Side-chain changes in a nanobody designed against 4-carboxymuconolactone decarboxylase

An arginine stood out at the target site, placed where a short loop ran into a helix and directly after an oppositely charged aspartate. The target was bacterial 4-carboxymuconolactone decarboxylase, and much of the remaining site lay along its N-terminal helix. All structures and effects on binding described here were predicted by computation, and none was measured.

Target sequence: MNEKERHELGMQHRRAVLGDAWVDRATGNLNDFNREFQDLITRYAWGEIWSRPGLDRKTRSCMVLATCIALGRWEEFRLHVRGAFNNGLTQDEVKEVILQSAIYAGVPAANTAIHHAQAVISELNPPP

Starting nanobody sequence: EVQLVESGGGLVQAGGSLRLSCVASGIRFNNGSSAWYRQPPGNERDWVATIIKKYTSAADSVKGRFTVSRDNAKNTLYLQMNSLEPEDTATYYCWDDGGHIWGQGTLVTVSS

Predicted starting complex, target first:
Amino acid sequence: MNEKERHELGMQHRRAVLGDAWVDRATGNLNDFNREFQDLITRYAWGEIWSRPGLDRKTRSCMVLATCIALGRWEEFRLHVRGAFNNGLTQDEVKEVILQSAIYAGVPAANTAIHHAQAVISELNPPP
Amino acid sequence: EVQLVESGGGLVQAGGSLRLSCVASGIRFNNGSSAWYRQPPGNERDWVATIIKKYTSAADSVKGRFTVSRDNAKNTLYLQMNSLEPEDTATYYCWDDGGHIWGQGTLVTVSS
């Protein structure tokens, strides 16, 4: 796979996970300062890692959510709660990720994650 | 048990067409990610094409010639291969996200 192919495959995964509206806005915000970083993300997060056949997208979403909780990356957490629903997680499965994270990342972080997840759920009204 | 079974391979002359099929059992194809890979003789497995939800993507070497599609009612993934070239000779493998598995492959041989 060459770098052009990796970028194209990456953009398709990015749209499938984050949604067309989000990606269109991110694309509209491209400039000379951020372009190379956005290309890096598109190629290697989305085109290389997310496209690998070794792990399914639902499992990858769970890993991203747990990592964001552990590191306190709340903007990325909210984005990936949205992405998790696009990848087929249910509200109950997102809840299970947060409960699991309370044990290994701590109850205060999991409490913050509950509030962020509830906010996203309220905006999206996804299946239970 | 979960299985992916590829079919439709064979010997074809350059410029010809083939349609590969991959039938899933034990799982259902869905709006997730399904892909075709190929392994030329003596080489590593190369990515060919991916379908995820409504989006498709293909390697530059096959773009415009190969089309990936999925029929969820028939639980089947397809690869339509047109304008075949000798360098397309390979064993073609199906992969699906939902089953996290590979098929056993179908051989395509393109002769001059």
């Amino acid at each position: 796979m060459n770098e052009k192919e990796r970028h194209e495959l990456g953009m398709q995964h990015r749209r499938a996970v984050l949604g067309d509206a989000w990606v269109d806005r991110a694309t509209g915000n491209l400039n000379d300062f951020n372009r190379e970083f956005q290309d890096l993300i598109t190629r290697y997060a989305w085109g290389e890692i997310w496209s690998r056949p070794g792990l399914d997208r639902k499992t990858r979403s769970c890993m991203v959510l747990a990592t964001c909780i552990a590191l306190g990356r709340w903007e990325e957490f909210r984005l990936h709660v949205r992405g998790a629903f696009n990848n087929g997680l249910t509200q109950d499965e997102v809840k299970e990720v947060i409960l699991q994270s309370a044990i290994y990342a701590g109850v205060p972080a999991a409490n913050t994650a509950i509030h962020h997840a509830q906010a996203v759920i309220s905006e999206l009204n996804p299946p239970p | 048990e979960v299985q992916l079974v590829e079919s439709g391979g064979g010997l074809v002359q350059a410029g010809g067409s083939l349609r590969l099929s991959c039938v899933a059992s034990g799982i259902r194809f869905n709006n997730g990610s399904s892909a075709w890979y190929r392994q030329p003789p003596g080489n590593e497995r190369d990515w060919v094409a991916t379908i995820i939800k409504k989006y498709t993507s293909a390697a530059d070497s096959v773009k415009g010639r190969f089309t990936v599609s999925r029929d969820n009612a028939k639980n089947t993934l397809y690869l339509q291969m047109n304008s075949l070239e000798p360098e397309d000779t390979a064993t073609y493998y199906c992969w699906d996200d939902g089953g996290h598995i590979w098929g056993q492959g179908t051989l395509v041989t393109v002769s001059s």

Residues were numbered sequentially along each chain, without an antibody numbering scheme. At the start, the binder's CDR2 loop and nearby framework lay against the target's N-terminal helix, while its CDR3 loop met the target from P53 to R57. Each round changed the best design so far, and only changes that ranked higher were carried forward.

In round 1, the binder's CDR3 received D97A, and the design ranked lower. The aspartate had rested against target D56 and formed a salt bridge with target R57. Alanine has no charge to offer the arginine, which probably explained the loss, although the variant could not be placed reliably on the target.

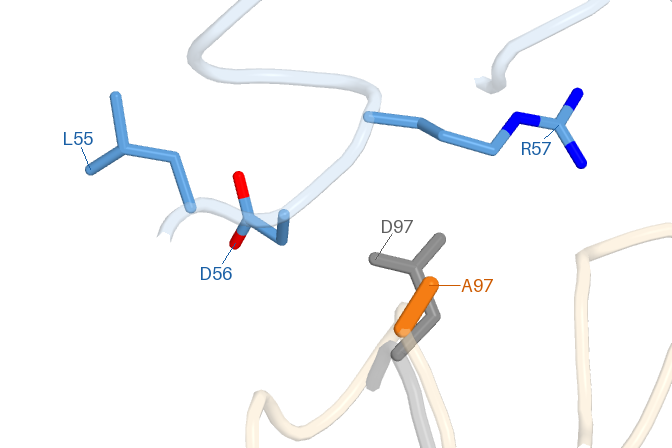
D97A beside target L55, D56 and R57, with the old side chain in gray, the new one in orange and target residues in blue. These views use one predicted model apiece and draw its polar contacts as dashes; the text goes by what most predictions agree on, which may be fewer bonds.

Round 2 tried Y55N in CDR2, and predicted affinity stayed about the same. The tyrosine had lain across target Q12, R15 and A16 and hydrogen-bonded to target D20. The smaller asparagine made a backbone hydrogen bond to target Q12. Binder S57 also gained a hydrogen bond to that glutamine, while binder K53 lost its contacts with target A16 and N86. These gains and losses may have cancelled, and the tyrosine was retained.

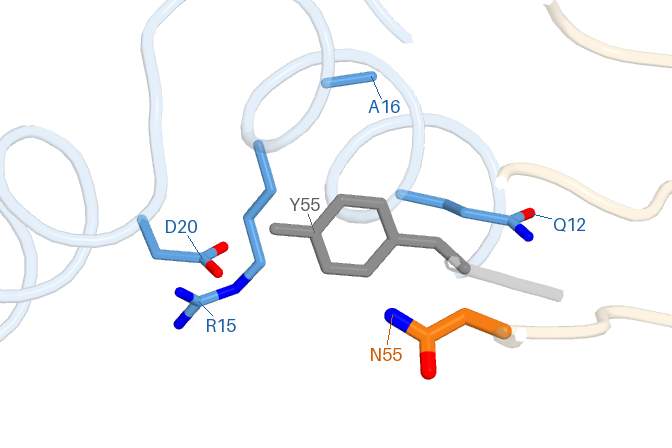
Y55N with target Q12, R15, A16 and D20.

With Y55P, in round 3, the nanobody was predicted to bind more weakly. No dependable structure of the complex emerged. Since asparagine had been tolerated, losing the tyrosine's contacts was unlikely to be the whole cause. Proline restricts the backbone and lacks an amide hydrogen, so it may have distorted this part of CDR2.

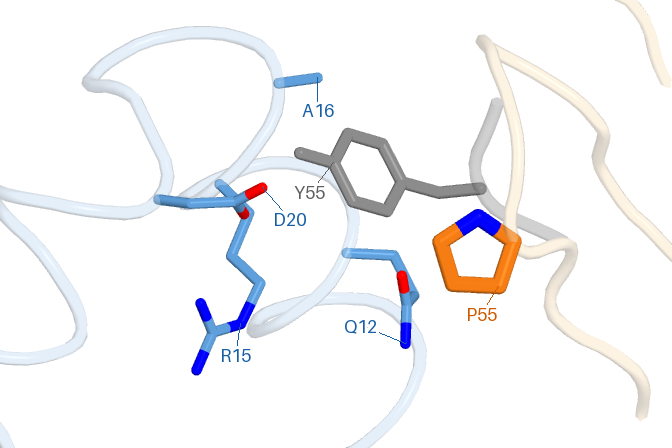
Y55P laid onto the earlier design's pose, with target Q12, R15, A16 and D20.

Round 4 combined G32R in CDR1 with D97L, and predicted affinity fell. Binder G32 had only grazed target R57, the salt-bridge partner of binder D97. The pair removed a negative charge and added a positive one near that arginine, and either could have been unfavorable. The new contacts were uncertain, and the two effects could not be separated.

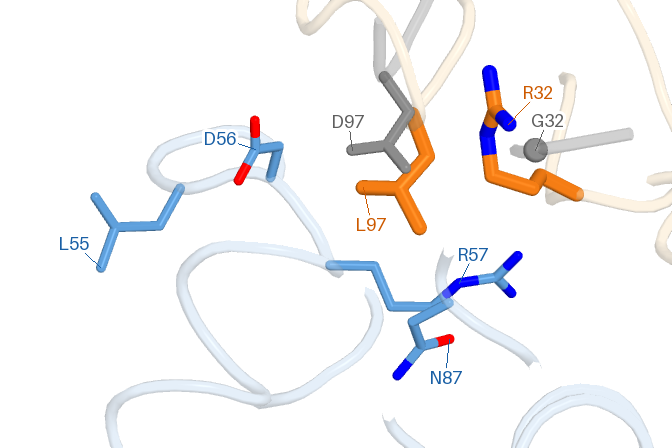
G32R and D97L with target L55, D56, R57 and N87.

A59S and D97N, made together in round 5, left the design less likely to bind, by the model. Binder A59 in CDR2 had made only marginal contact with target E5. At position 97, asparagine preserved the aspartate's shape but removed the charge that had paired with target R57. That was a plausible cause, though the variant's placement was unreliable and a cost from the serine remained possible.

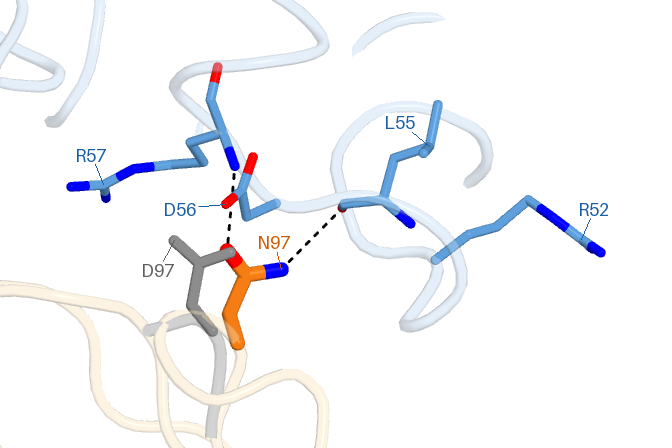
D97N with target R52, L55, D56 and R57.

Round 6 introduced K53I and Y55L into CDR2, and the variant ranked lower. The lysine had touched target A16 and hydrogen-bonded to the backbone of target A16 and N86, while the tyrosine had bonded to target D20. Hydrocarbon side chains cannot make such bonds, which may have mattered. The model gave no trustworthy arrangement, however, and neither change was tested alone.

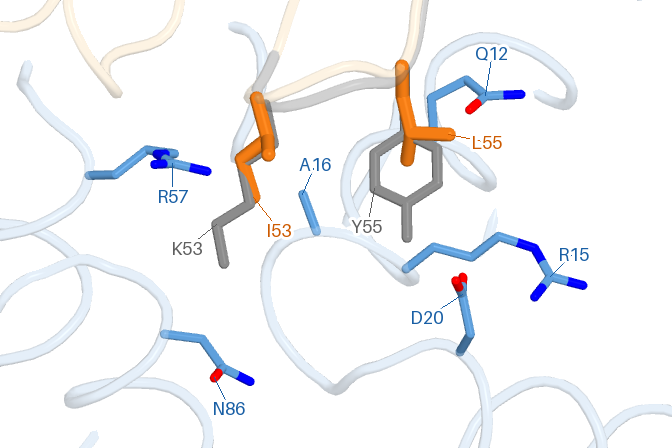
K53I and Y55L laid onto the earlier design's pose, with target Q12, R15, A16, D20, R57 and N86.

In round 7, Y55K was paired with H100Y in CDR3, and the design was predicted to bind more weakly. The histidine had sat against target G54 and L55 and hydrogen-bonded to the backbone of target P53 and G54. With binder Y55 also replaced, residues facing both the target's helix and its loop were altered at once. The resulting complex was too uncertain to show which mattered.

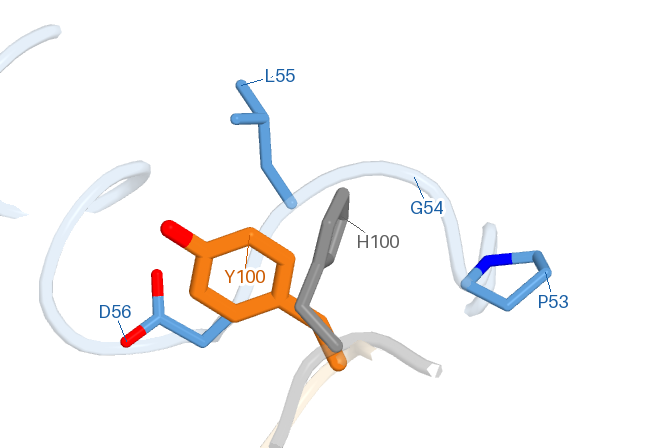
H100Y with target P53, G54, L55 and D56.

Round 8 made S57N in CDR2, with little effect on rank. The serine had touched target L9, and the position of the asparagine could not be established. One small polar side chain presumably offered the leucine no more than another. The starting sequence remained the best design so far.

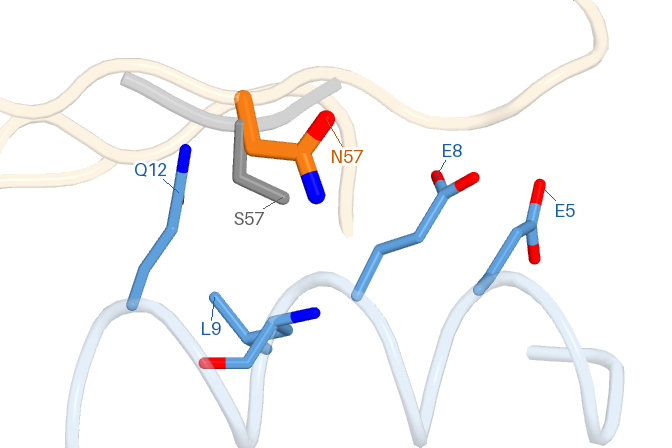
S57N with target E5, E8, L9 and Q12.

Round 9 combined S57V with H100N, and predicted affinity rose. Where the serine had touched only target L9, valine fitted against target E8, L9 and Q12. The asparagine kept the histidine's hydrogen bond to the target G54 backbone and its contact with target L55, but not the bond to target P53. Better coverage of the helix by a branched, nonpolar side chain was a reasonable explanation, though neither change was isolated. Both were carried forward.

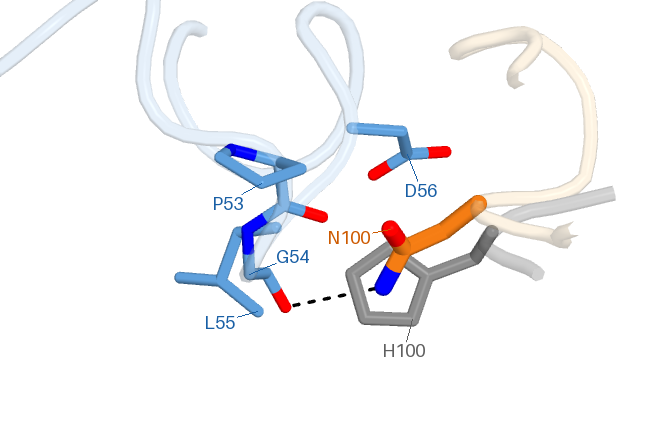
H100N with target P53, G54, L55 and D56.

S33W in CDR1 followed in round 10, and the nanobody was predicted to bind more tightly. The serine had scarcely reached target H13 and R57, whereas tryptophan lay against both and against target S51. Its broad ring probably filled space between the N-terminal helix and the arginine. Binder D97 also gained a hydrogen bond to the target R57 backbone, while binder N100 exchanged its bond to target G54 for contact with target D56. The tryptophan was kept.

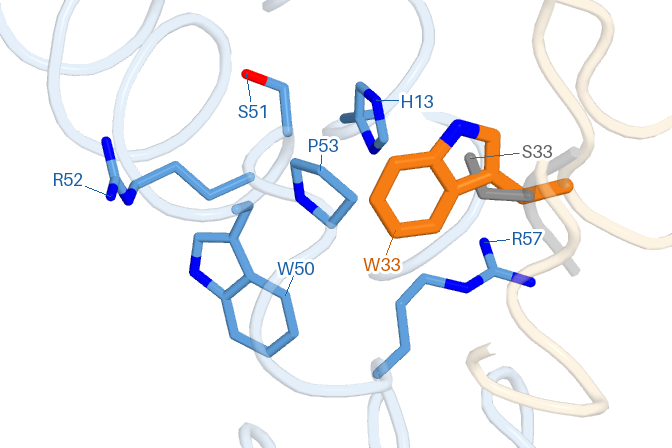
S33W with target H13, W50, S51, R52, P53 and R57.

Round 11 tested Y55K with N100Y, and the design ranked about level with the best design so far. The lysine formed a salt bridge with target D20 but also approached the positive target R15, so attraction and repulsion may have offset each other. The new tyrosine touched target L55 as well as D56. The same residues had ranked lower in round 7, which suggested that their effect depended on the design they entered. Neither was adopted.

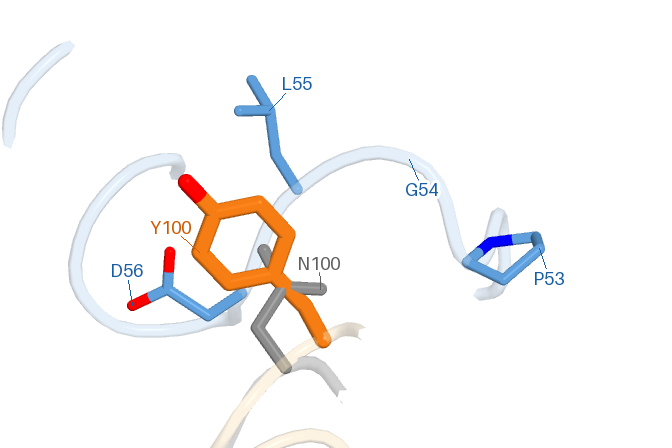
N100Y with target P53, G54, L55 and D56.

In round 12, W33Q left predicted affinity essentially unchanged. Glutamine only brushed target H13, W50, S51 and R57, and binder D97 lost its bond to the target R57 backbone. Meanwhile, binder K53 and N100 regained hydrogen bonds to the backbone of target N86 and G54, respectively, and binder Y55 regained contact with target A16. These adjustments may have compensated for the missing ring. The binder retained W33.

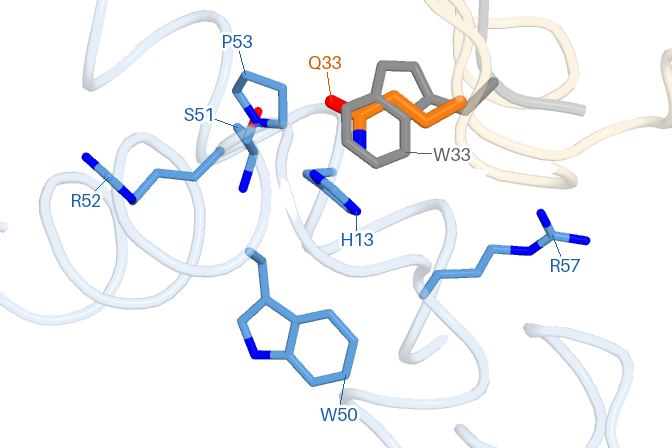
W33Q with target H13, W50, S51, R52, P53 and R57.

Round 13 made D97N alone, and predicted affinity fell sharply. The aspartate had engaged target R57 through close packing, a salt bridge and a hydrogen bond to its backbone. Asparagine kept only the contact with target D56. In the binder's framework, W47 also lost contact with target L9, and W102 with target P53. Because aspartate and asparagine are nearly the same size, the result pointed to the negative charge, consistent with the lower rank of every earlier variant that lacked it.

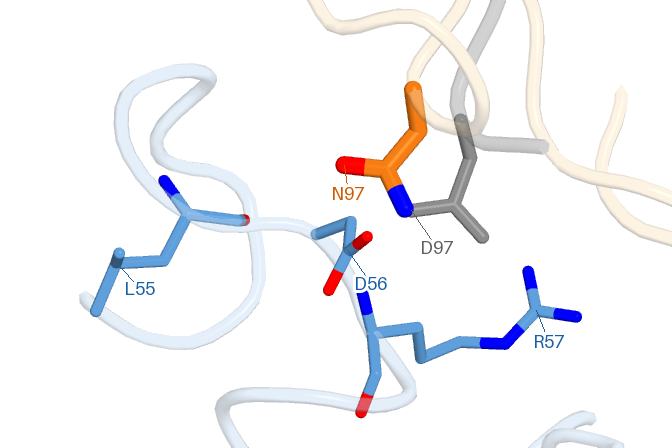
D97N with target L55, D56 and R57.

T50Q and Y55E, both in CDR2, came in round 14, and the design ranked higher. Glutamine kept the threonine's contact with target L9, and its longer side chain added hydrogen bonds to target Q12 and H13. The glutamate gave up the tyrosine's contacts for a backbone hydrogen bond to target Q12, and binder V57 lost contact with target L9. A similar exchange at position 55 had been neutral in round 2, so the glutamine's bonds were a plausible source of the gain, but the pair was not separated. Both changes were carried forward.

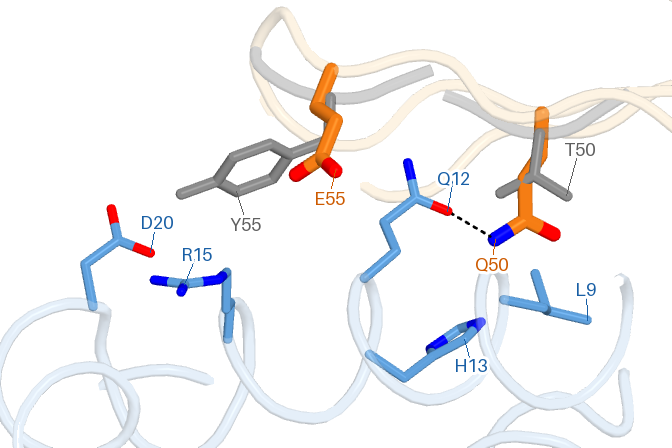
T50Q and Y55E with target L9, Q12, H13, R15 and D20.

Round 15 applied W33Q to this updated design, which became far less likely to bind, by the model. Glutamine held on to target H13 but lost the ring's contacts with target S51 and R57. Binder D97 no longer pressed against target R57 or bonded to its backbone, and binder Y37 lost contact with target P53. Binder N100 again recovered its bond to target G54, but the CDR2 contacts regained in round 12 did not return. That may have been why a previously tolerated change was now costly, and it was discarded.

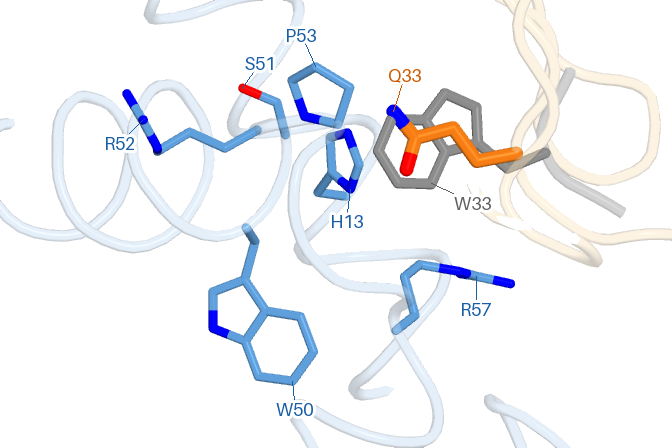
W33Q with target H13, W50, S51, R52, P53 and R57.

Round 16 joined the reversal Q50T to I52L in CDR2, and the variant ranked far lower. Threonine still touched target L9, but the hydrogen bonds to target Q12 and H13 disappeared. Leucine, branched differently from isoleucine, stayed against target Q12 and A16 but no longer met H13. Both changes thus withdrew contact from the same target histidine, a likely reason for the drop, although their shares were unknown. Neither was kept.

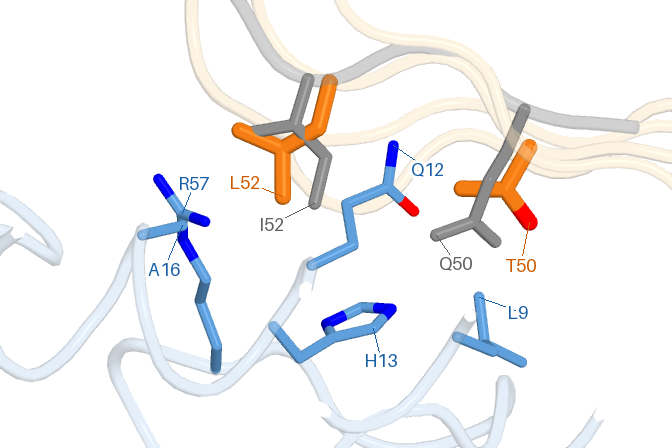
Q50T and I52L with target L9, Q12, H13, A16 and R57.

The best design overall came from round 14 and carried S33W, T50Q, Y55E, S57V and H100N. It ranked far higher than the starting nanobody, and its interface was predicted with confidence.

Final nanobody sequence: EVQLVESGGGLVQAGGSLRLSCVASGIRFNNGWSAWYRQPPGNERDWVAQIIKKETVAADSVKGRFTVSRDNAKNTLYLQMNSLEPEDTATYYCWDDGGNIWGQGTLVTVSS

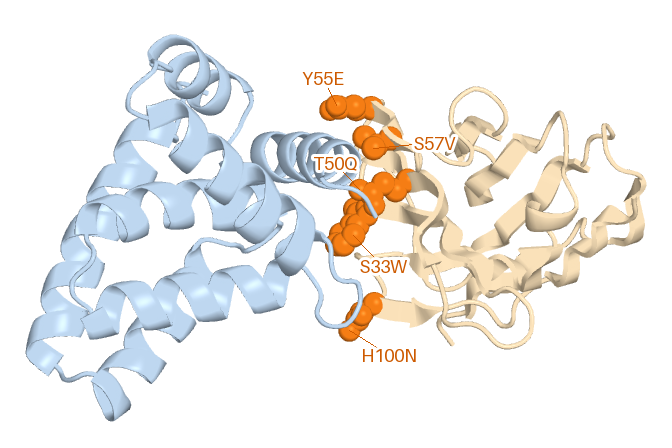
The whole final complex, with the target in pale blue, the binder in pale orange and side chains that differ from the start as orange spheres.

The predictions favored a binder that engaged both target R57 and the N-terminal helix. The clearest preference was for a negatively charged aspartate at binder position 97, paired with the arginine. A large aromatic side chain, tryptophan, was favored at position 33, where it spanned target H13, S51 and R57. Along the helix, the preferred binder had a long hydrogen-bonding glutamine at 50, facing target Q12 and H13, and branched nonpolar side chains, isoleucine at 52 and valine at 57, although that evidence came from paired changes. Several binder residues supported the interface without being tested: Y37, W95 and W102 surrounded target P53, W47 covered target M1 and L9, and K63 paired with target E8.

Binder positions 55 and 100 were more permissive, accepting several polar or aromatic side chains depending on context. The predictions weighed against neutralizing position 97, placing proline at 55, making 53 and 55 aliphatic together, giving up the CDR2 contacts with target H13, and replacing W33 with glutamine once Q50 and E55 were present.